# Side-chain swaps in a minibinder against Hfq

The target is the RNA-binding protein Hfq from Alphaproteobacteria: MTDTTPSNAPSPHAVQDVFLCHLRRSAEAVTIFLVNGVKLQGTVSSFDRNTILLKRDGHVQLVYKSAISTIMPSTPMPRDMVEGLEEYPAAGDF

The starting design is a helical minibinder of 86 residues: SNQEYVEDAKDKIAYLKLAVKKAAKEVRKEGKERVKALKDLVKAQDLGKDFRKEAKKMRAFLKKNRKKFKKKHLRVAELMIELLLQ

Predicted structure:
């Protein structure tokens, strides 16, 4: 049963982590929109549970995930990755 | 916290399970056994050396059998296993 995770909601950390892992590997430019209206641009250099290290022109910014509204990749996400993430697994009971 | 790591691992393993469930029939038995090994370690809250060893086995299994998986499931599963091994 999925009582600890809502059945009709995505698993936010797994999806976030895959999304960020892809962006880190691709090293493509991203735009990060902060909840306070600021836009940041750069590449994802590293991330952990709470933060993203955004790199631009040899400079780095530590961005707290809690301050982020949206992350916009500069290129379309690979279709197979989007389709794979959209197929939500059901949690198994063990 | 340890509980957060456990919940994160469960979510990622669920994507591995989905990939195995949709894979070619000839690899489903081994895939299910490897997913079960990971799930058993998570249930025991053992996310250390033994978990890492089993995760590496799962990674190798995905690599050896790439053509037996649907591309969309394999893409996500490989990213999930990379995250589990960080």
């Amino acid at each position: 049963m999925t009582d600890t995770t809502p059945s009709n909601a995505p698993s936010p950390h797994a999806v976030q982590d895959v999304f960020l892992c892809h962006l880190r590997r691709s090293a493509e430019a991203v735009t990060i929109f902060l909840v306070n209206g600021v836009k940041l641009q750069g590449t994802v250099s590293s991330f952990d549970r709470n933060t993203i290290l955004l790199k631009r022109d040899g400079h780095v910014q530590l961005v707290y995930k809690s301050a982020i509204s949206t992350i916009m990749p500069s290129t379309p996400m690979p279709r197979d990755m989007v389709e794979g993430l959209e197929e939500y697994p059901a949690a198994g009971d063990f | 916290s340890n509980q957060e790591y456990v919940e994160d691992a469960k979510d990622k393993i669920a994507y591995l399970k989905l990939a195995v469930k949709k894979a070619a029939k000839e690899v489903r038995k081994e895939g299910k056994e490897r997913v079960k090994a990971l799930k058993d370690l998570v249930k025991a809250q053992d996310l250390g050396k033994d978990f890492r060893k089993e995760a590496k086995k799962m990674r190798a299994f995905l690599k050896k059998n790439r053509k037996k998986f649907k591309k969309k499931h394999l893409r996500v599963a490989e990213l999930m296993i990379e995250l589990l091994l960080q």

The site centres on two helical stretches of the target, which present the nonpolar side chains of A14, V18, C21, M81 and L85. Around them lie charged target residues, including D17, R24, R25, R49 and E87, and a tail ending in F94. The binder meets this surface with its first and fourth helices, while its second helix reaches the tail.

All the structures and binding outcomes here come from computation, and none from experiment. Each candidate makes one swap in the reference, meaning the best design so far, and is compared with it.

1. The first swap is L to Q at position 79, in the binder's fourth helix, where leucine sits against target V18, C21, R25 and M81. This candidate is expected to be a much weaker binder. The prediction cannot place it reliably on the target, so there are no new contacts to read. A polar amide is probably a poor substitute for leucine in such greasy surroundings.

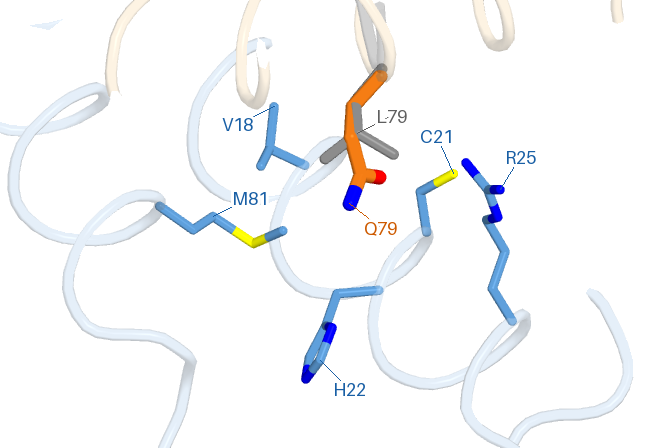
The L to Q swap at position 79, with the old side chain in gray, the new one in orange, and target V18, C21, H22, R25 and M81 in blue. Only one of the repeated predictions is pictured each time, with dashes for its possible hydrogen bonds; a bond that most other predictions lack is treated as absent in the text.

2. Next comes M to A at position 80, replacing a methionine that touches target A14 and V18. The swap is predicted to improve binding, and this candidate becomes the reference. Alanine makes no lasting contact with the target, but the binder's neighbouring L79 now also reaches target H22. Removing a long side chain may let the fourth helix settle more comfortably.

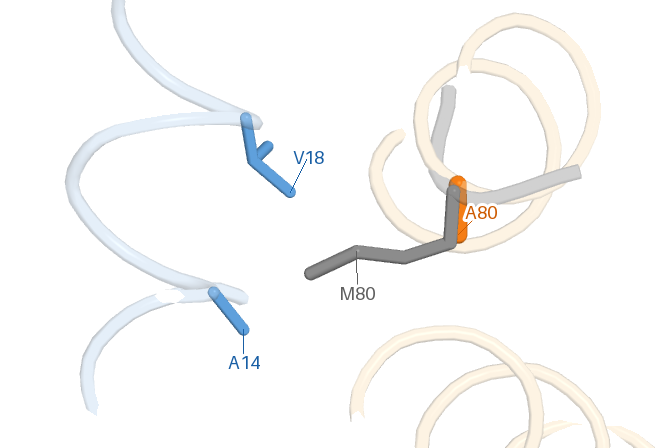
M to A at position 80, beside target A14 and V18.

3. In the first helix, the swap is E to Q at position 4, where glutamate lies against target R49 and forms a salt bridge with it. The candidate comes out far behind in the prediction. Glutamine keeps no consistent hold on the target. Since the two side chains are nearly the same size, the negative charge is probably what matters.

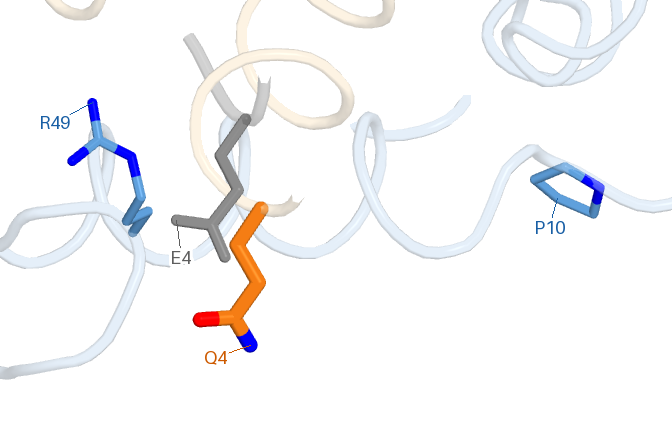
E to Q at position 4, with target P10 and R49.

4. This candidate changes D to G at position 11, also in the first helix. In the reference, the aspartate rests against target P12. The change is expected to enhance affinity and is carried forward. Glycine only grazes target S11 and A14, while binder Y15 gains contact with target V18 and binder R75 loses contact with target D80. Having no side chain here may allow the helix a closer approach.

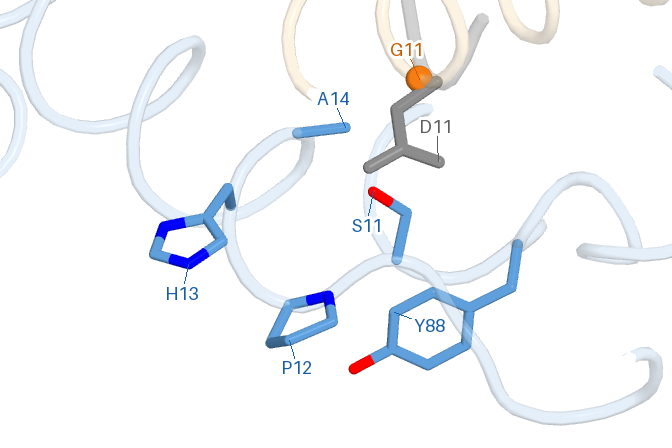
D to G at position 11, near target S11, P12, H13, A14 and Y88.

5. A turn further along is Y to F at position 15, removing the hydroxyl from a ring that contacts target A14, V18 and P89. This is predicted to boost binding, so the reference now carries it too. Phenylalanine keeps target A14 and V18 and trades P89 for L85 and Y88. Without a polar tip to accommodate, the ring likely fits better between the target's two helical stretches.

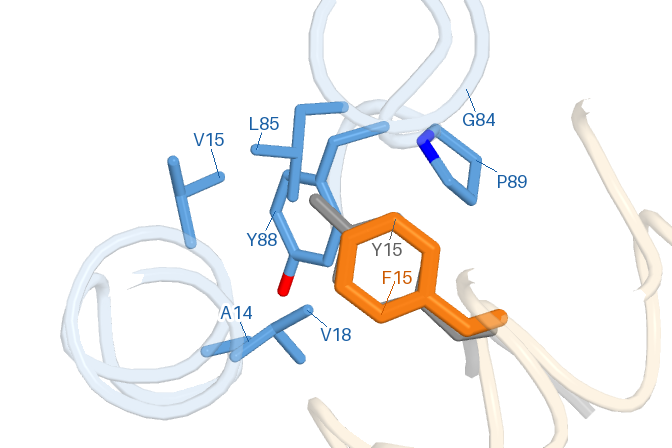
Y to F at position 15, among target A14, V18, L85, Y88 and P89.

6. Back on the fourth helix, R to I at position 75 replaces an arginine lying against target P78 and M81. Predicted binding is about the same, and the reference stays. Isoleucine retains only the M81 contact, which suggests that neither the positive charge nor the reach to P78 is essential.

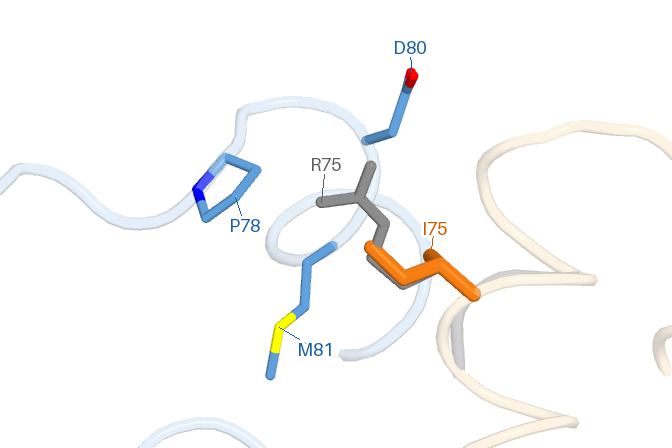
R to I at position 75, with target P78, D80 and M81.

7. The swap K to L at position 12 alters a first-helix lysine that touches target D17 and pairs with its charge. The candidate comes out level in the prediction and is not kept. Leucine leans on target A14 instead, and the backbone of binder G11 gains a hydrogen bond to target Y88. These gains may offset the lost salt bridge.

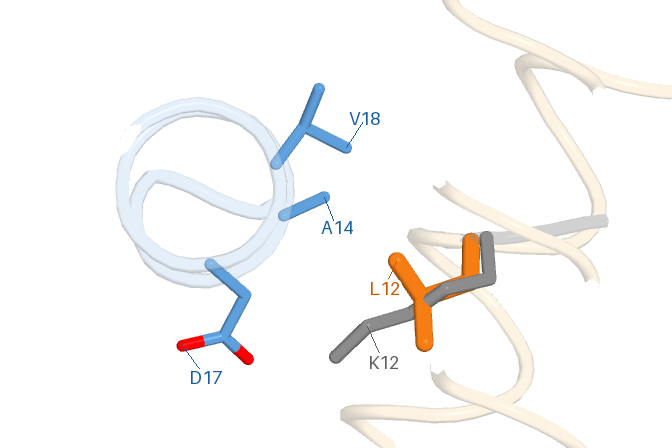
K to L at position 12, beside target A14, D17 and V18.

8. On the second helix, K to V at position 43 shortens a side chain that lies along target F94. No real change in affinity is expected, so lysine remains. Valine only brushes the F94 ring. This particular contact with the end of the target's tail appears to contribute little.

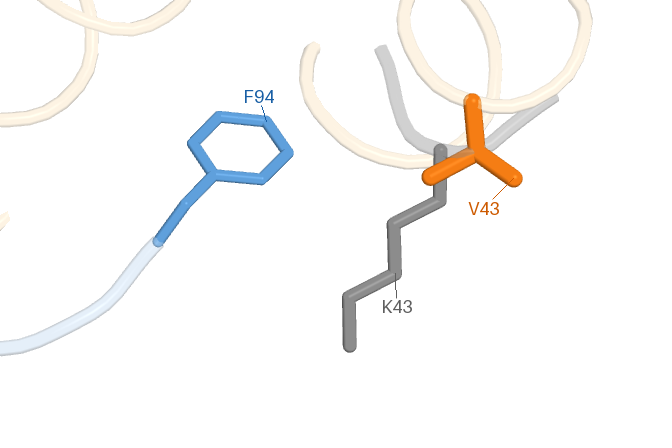
K to V at position 43, next to target F94.

9. The next candidate carries G to L at position 11, where glycine now makes only faint contact with target P10, A14 and Y88. It is expected to be a far weaker binder. Leucine does press against target S11 and A14, and binder R75 regains target D80. Added contacts need not be favorable, however, and the extra bulk may hold the first helix away from its preferred position.

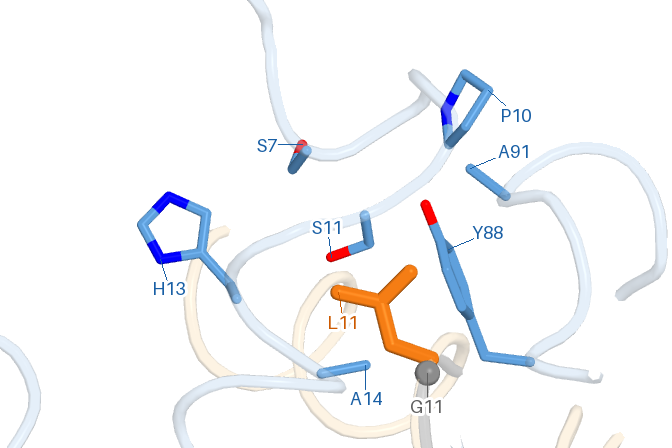
G to L at position 11, with target residues including P10, S11, A14 and Y88.

10. With R to V at position 75, a small branched side chain replaces the arginine that touches target P78 and M81. The prediction is essentially unchanged, and the reference stands. Valine contacts target D80 and M81. Elsewhere, binder K17 forms a salt bridge with target D93, binder K39 hydrogen-bonds to the backbone of target F94, and binder V76 reaches target M81. These additions bring no clear net gain, and position 75 again looks tolerant.

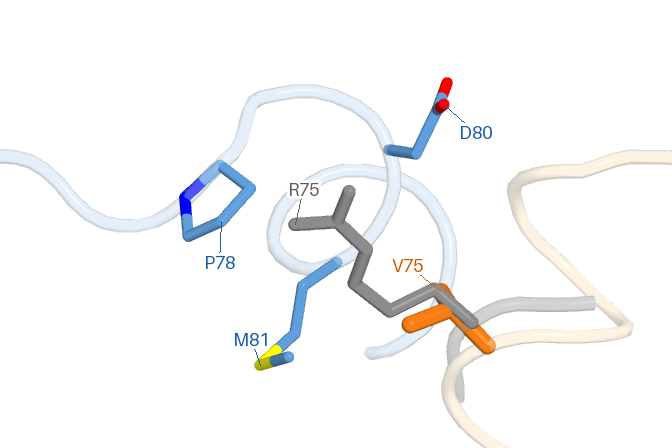
R to V at position 75, near target P78, D80 and M81.

11. At the binder's C-terminus, the swap is Q to E at position 86, where glutamine hydrogen-bonds to target R24. Binding is predicted to hold steady, and the swap is not adopted. Glutamate turns the hydrogen bond into a salt bridge. At a chain end that is probably mobile and surrounded by water, the two interactions may be worth about the same.

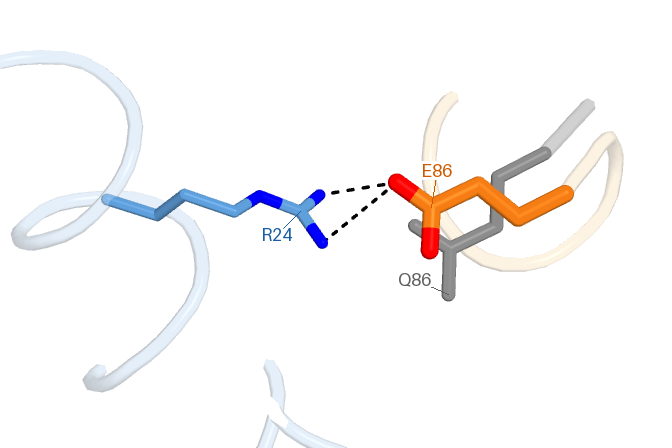
Q to E at position 86, beside target R24.

12. This candidate has L to D at position 79, where the reference's leucine nestles among target V18, C21, H22 and M81. The swap is predicted to impair binding. Aspartate keeps V18 and C21 and forms a salt bridge with target R25, but binder R75 loses target M81, and binder E82 loses both its contact with target C21 and its salt bridge to target R24. The new charge pair apparently repays only part of what is lost.

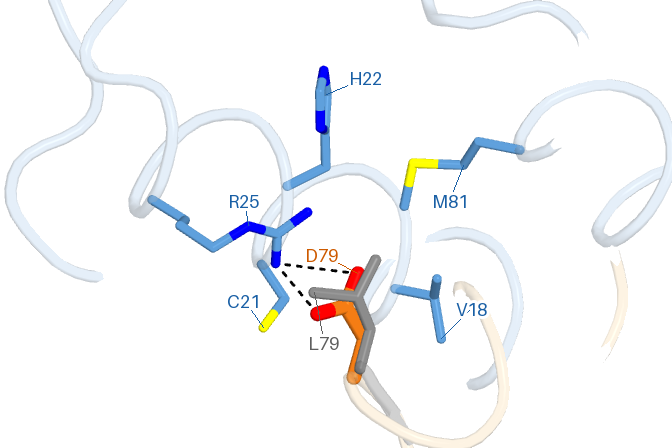
L to D at position 79, among target V18, C21, H22, R25 and M81.

13. In the first helix, F to Q at position 15 replaces the ring that touches target A14, V18, L85 and Y88. This is expected to reduce affinity sharply. Glutamine reaches only target P89, and binder V76 loses target L85. Gains at the edges, from binder K39 to the backbone of target F94 and from binder R75 to target D80, do not compensate. The ring seems to be a central piece of the nonpolar interface.

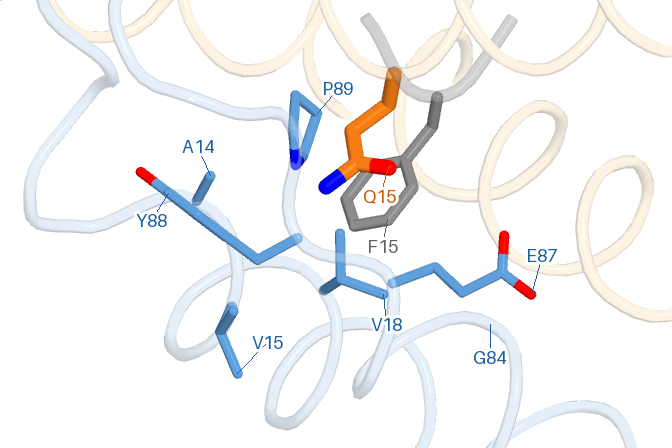
F to Q at position 15, with target residues including A14, V18, Y88 and P89.

14. Here the swap is G to Y at position 11, putting an aromatic ring where glycine skims target P10, A14 and Y88. The prediction places this candidate far behind the reference. Tyrosine contacts target S11, A14, Y88 and A91, binder F15 and L18 pick up target P89, and binder K39 hydrogen-bonds to the backbone of target F94. The contacts alone do not explain the drop, but together with the leucine result it suggests that bulk here disturbs the fit.

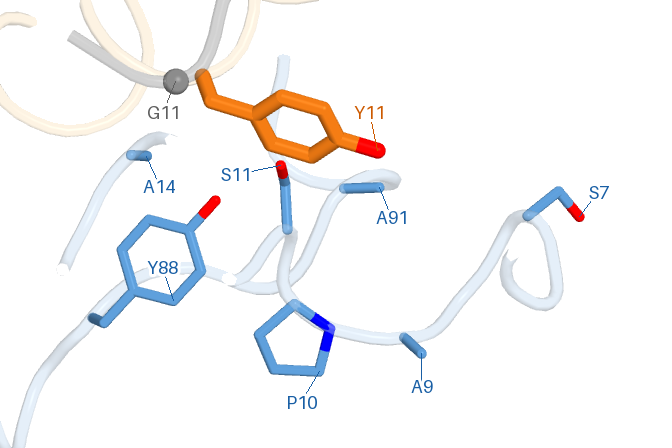
G to Y at position 11, near target P10, S11, A14, Y88 and A91.

15. The swap L to W at position 79 enlarges the hydrophobic side chain facing target V18, C21, H22 and M81. It is predicted to diminish binding greatly. Tryptophan retains all those partners and adds target R25, yet binder E82 loses its contact with target C21 and its salt bridge to target R24. The large ring plausibly displaces the end of the helix, so shape seems to matter here as well as hydrophobicity.

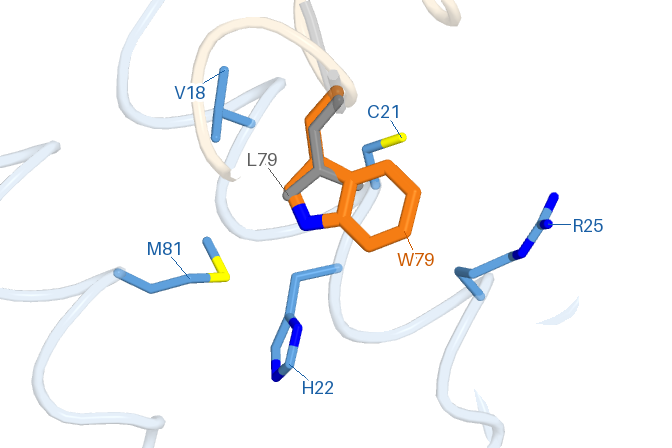
L to W at position 79, with target V18, C21, H22, R25 and M81.

16. On the first helix, K to N at position 17 replaces a lysine that only just reaches target D93. The candidate is expected to bind about as well as the reference, which is retained. Asparagine has no persistent partner on the target, and the original contact was probably too slight to be missed.

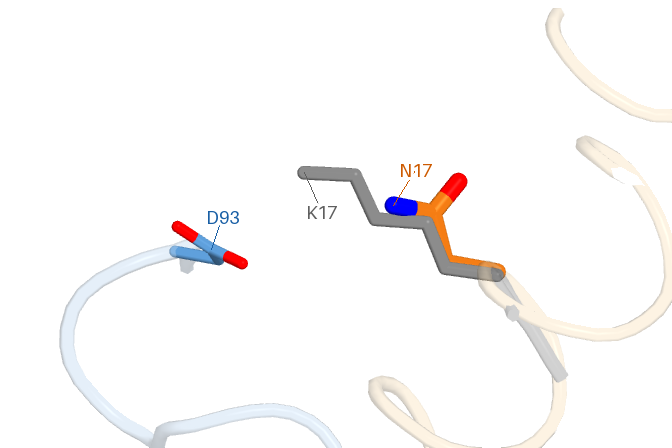
K to N at position 17, with target D93.

The best design overall is candidate 5, which combines M to A at position 80, D to G at position 11 and Y to F at position 15. It is expected to be a much stronger binder than the starting design, and its interface is predicted with confidence.

Its sequence is: SNQEYVEDAKGKIAFLKLAVKKAAKEVRKEGKERVKALKDLVKAQDLGKDFRKEAKKMRAFLKKNRKKFKKKHLRVAELAIELLLQ

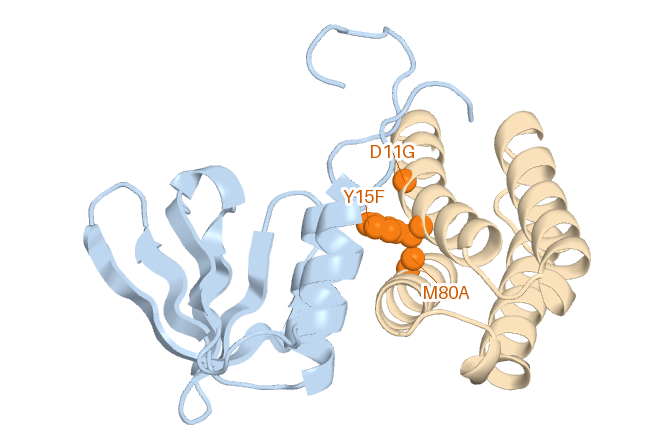
The final complex, with the target in pale blue, the binder in pale orange, and the side chains that differ from the start as orange spheres.

Against this target, the predictions favor a snug nonpolar centre. Binder position 15 does best with phenylalanine, whose ring spans target A14, V18, L85 and Y88. Position 79 does best with leucine, set against target V18, C21, H22 and M81. Binder V76 and L83 extend that surface in the model, though neither is varied here. Beside these anchors, small residues are favored: glycine at position 11 and alanine at position 80.

At the rim, the predictions favor keeping a negative charge at binder position 4, opposite target R49. Binder E82 also looks worth preserving, since it pairs with target R24 and R25, although no swap tests it directly. Binder positions 12, 17, 43, 75 and 86 accept the replacements tried with little predicted effect.

The changes to avoid, according to the predictions, are bulk at position 11, a polar side chain in place of the ring at 15, a polar, charged or oversized residue at 79, and loss of the charge at 4. All three retained swaps remove atoms, which suggests that this surface rewards giving a few well-shaped side chains room to fit.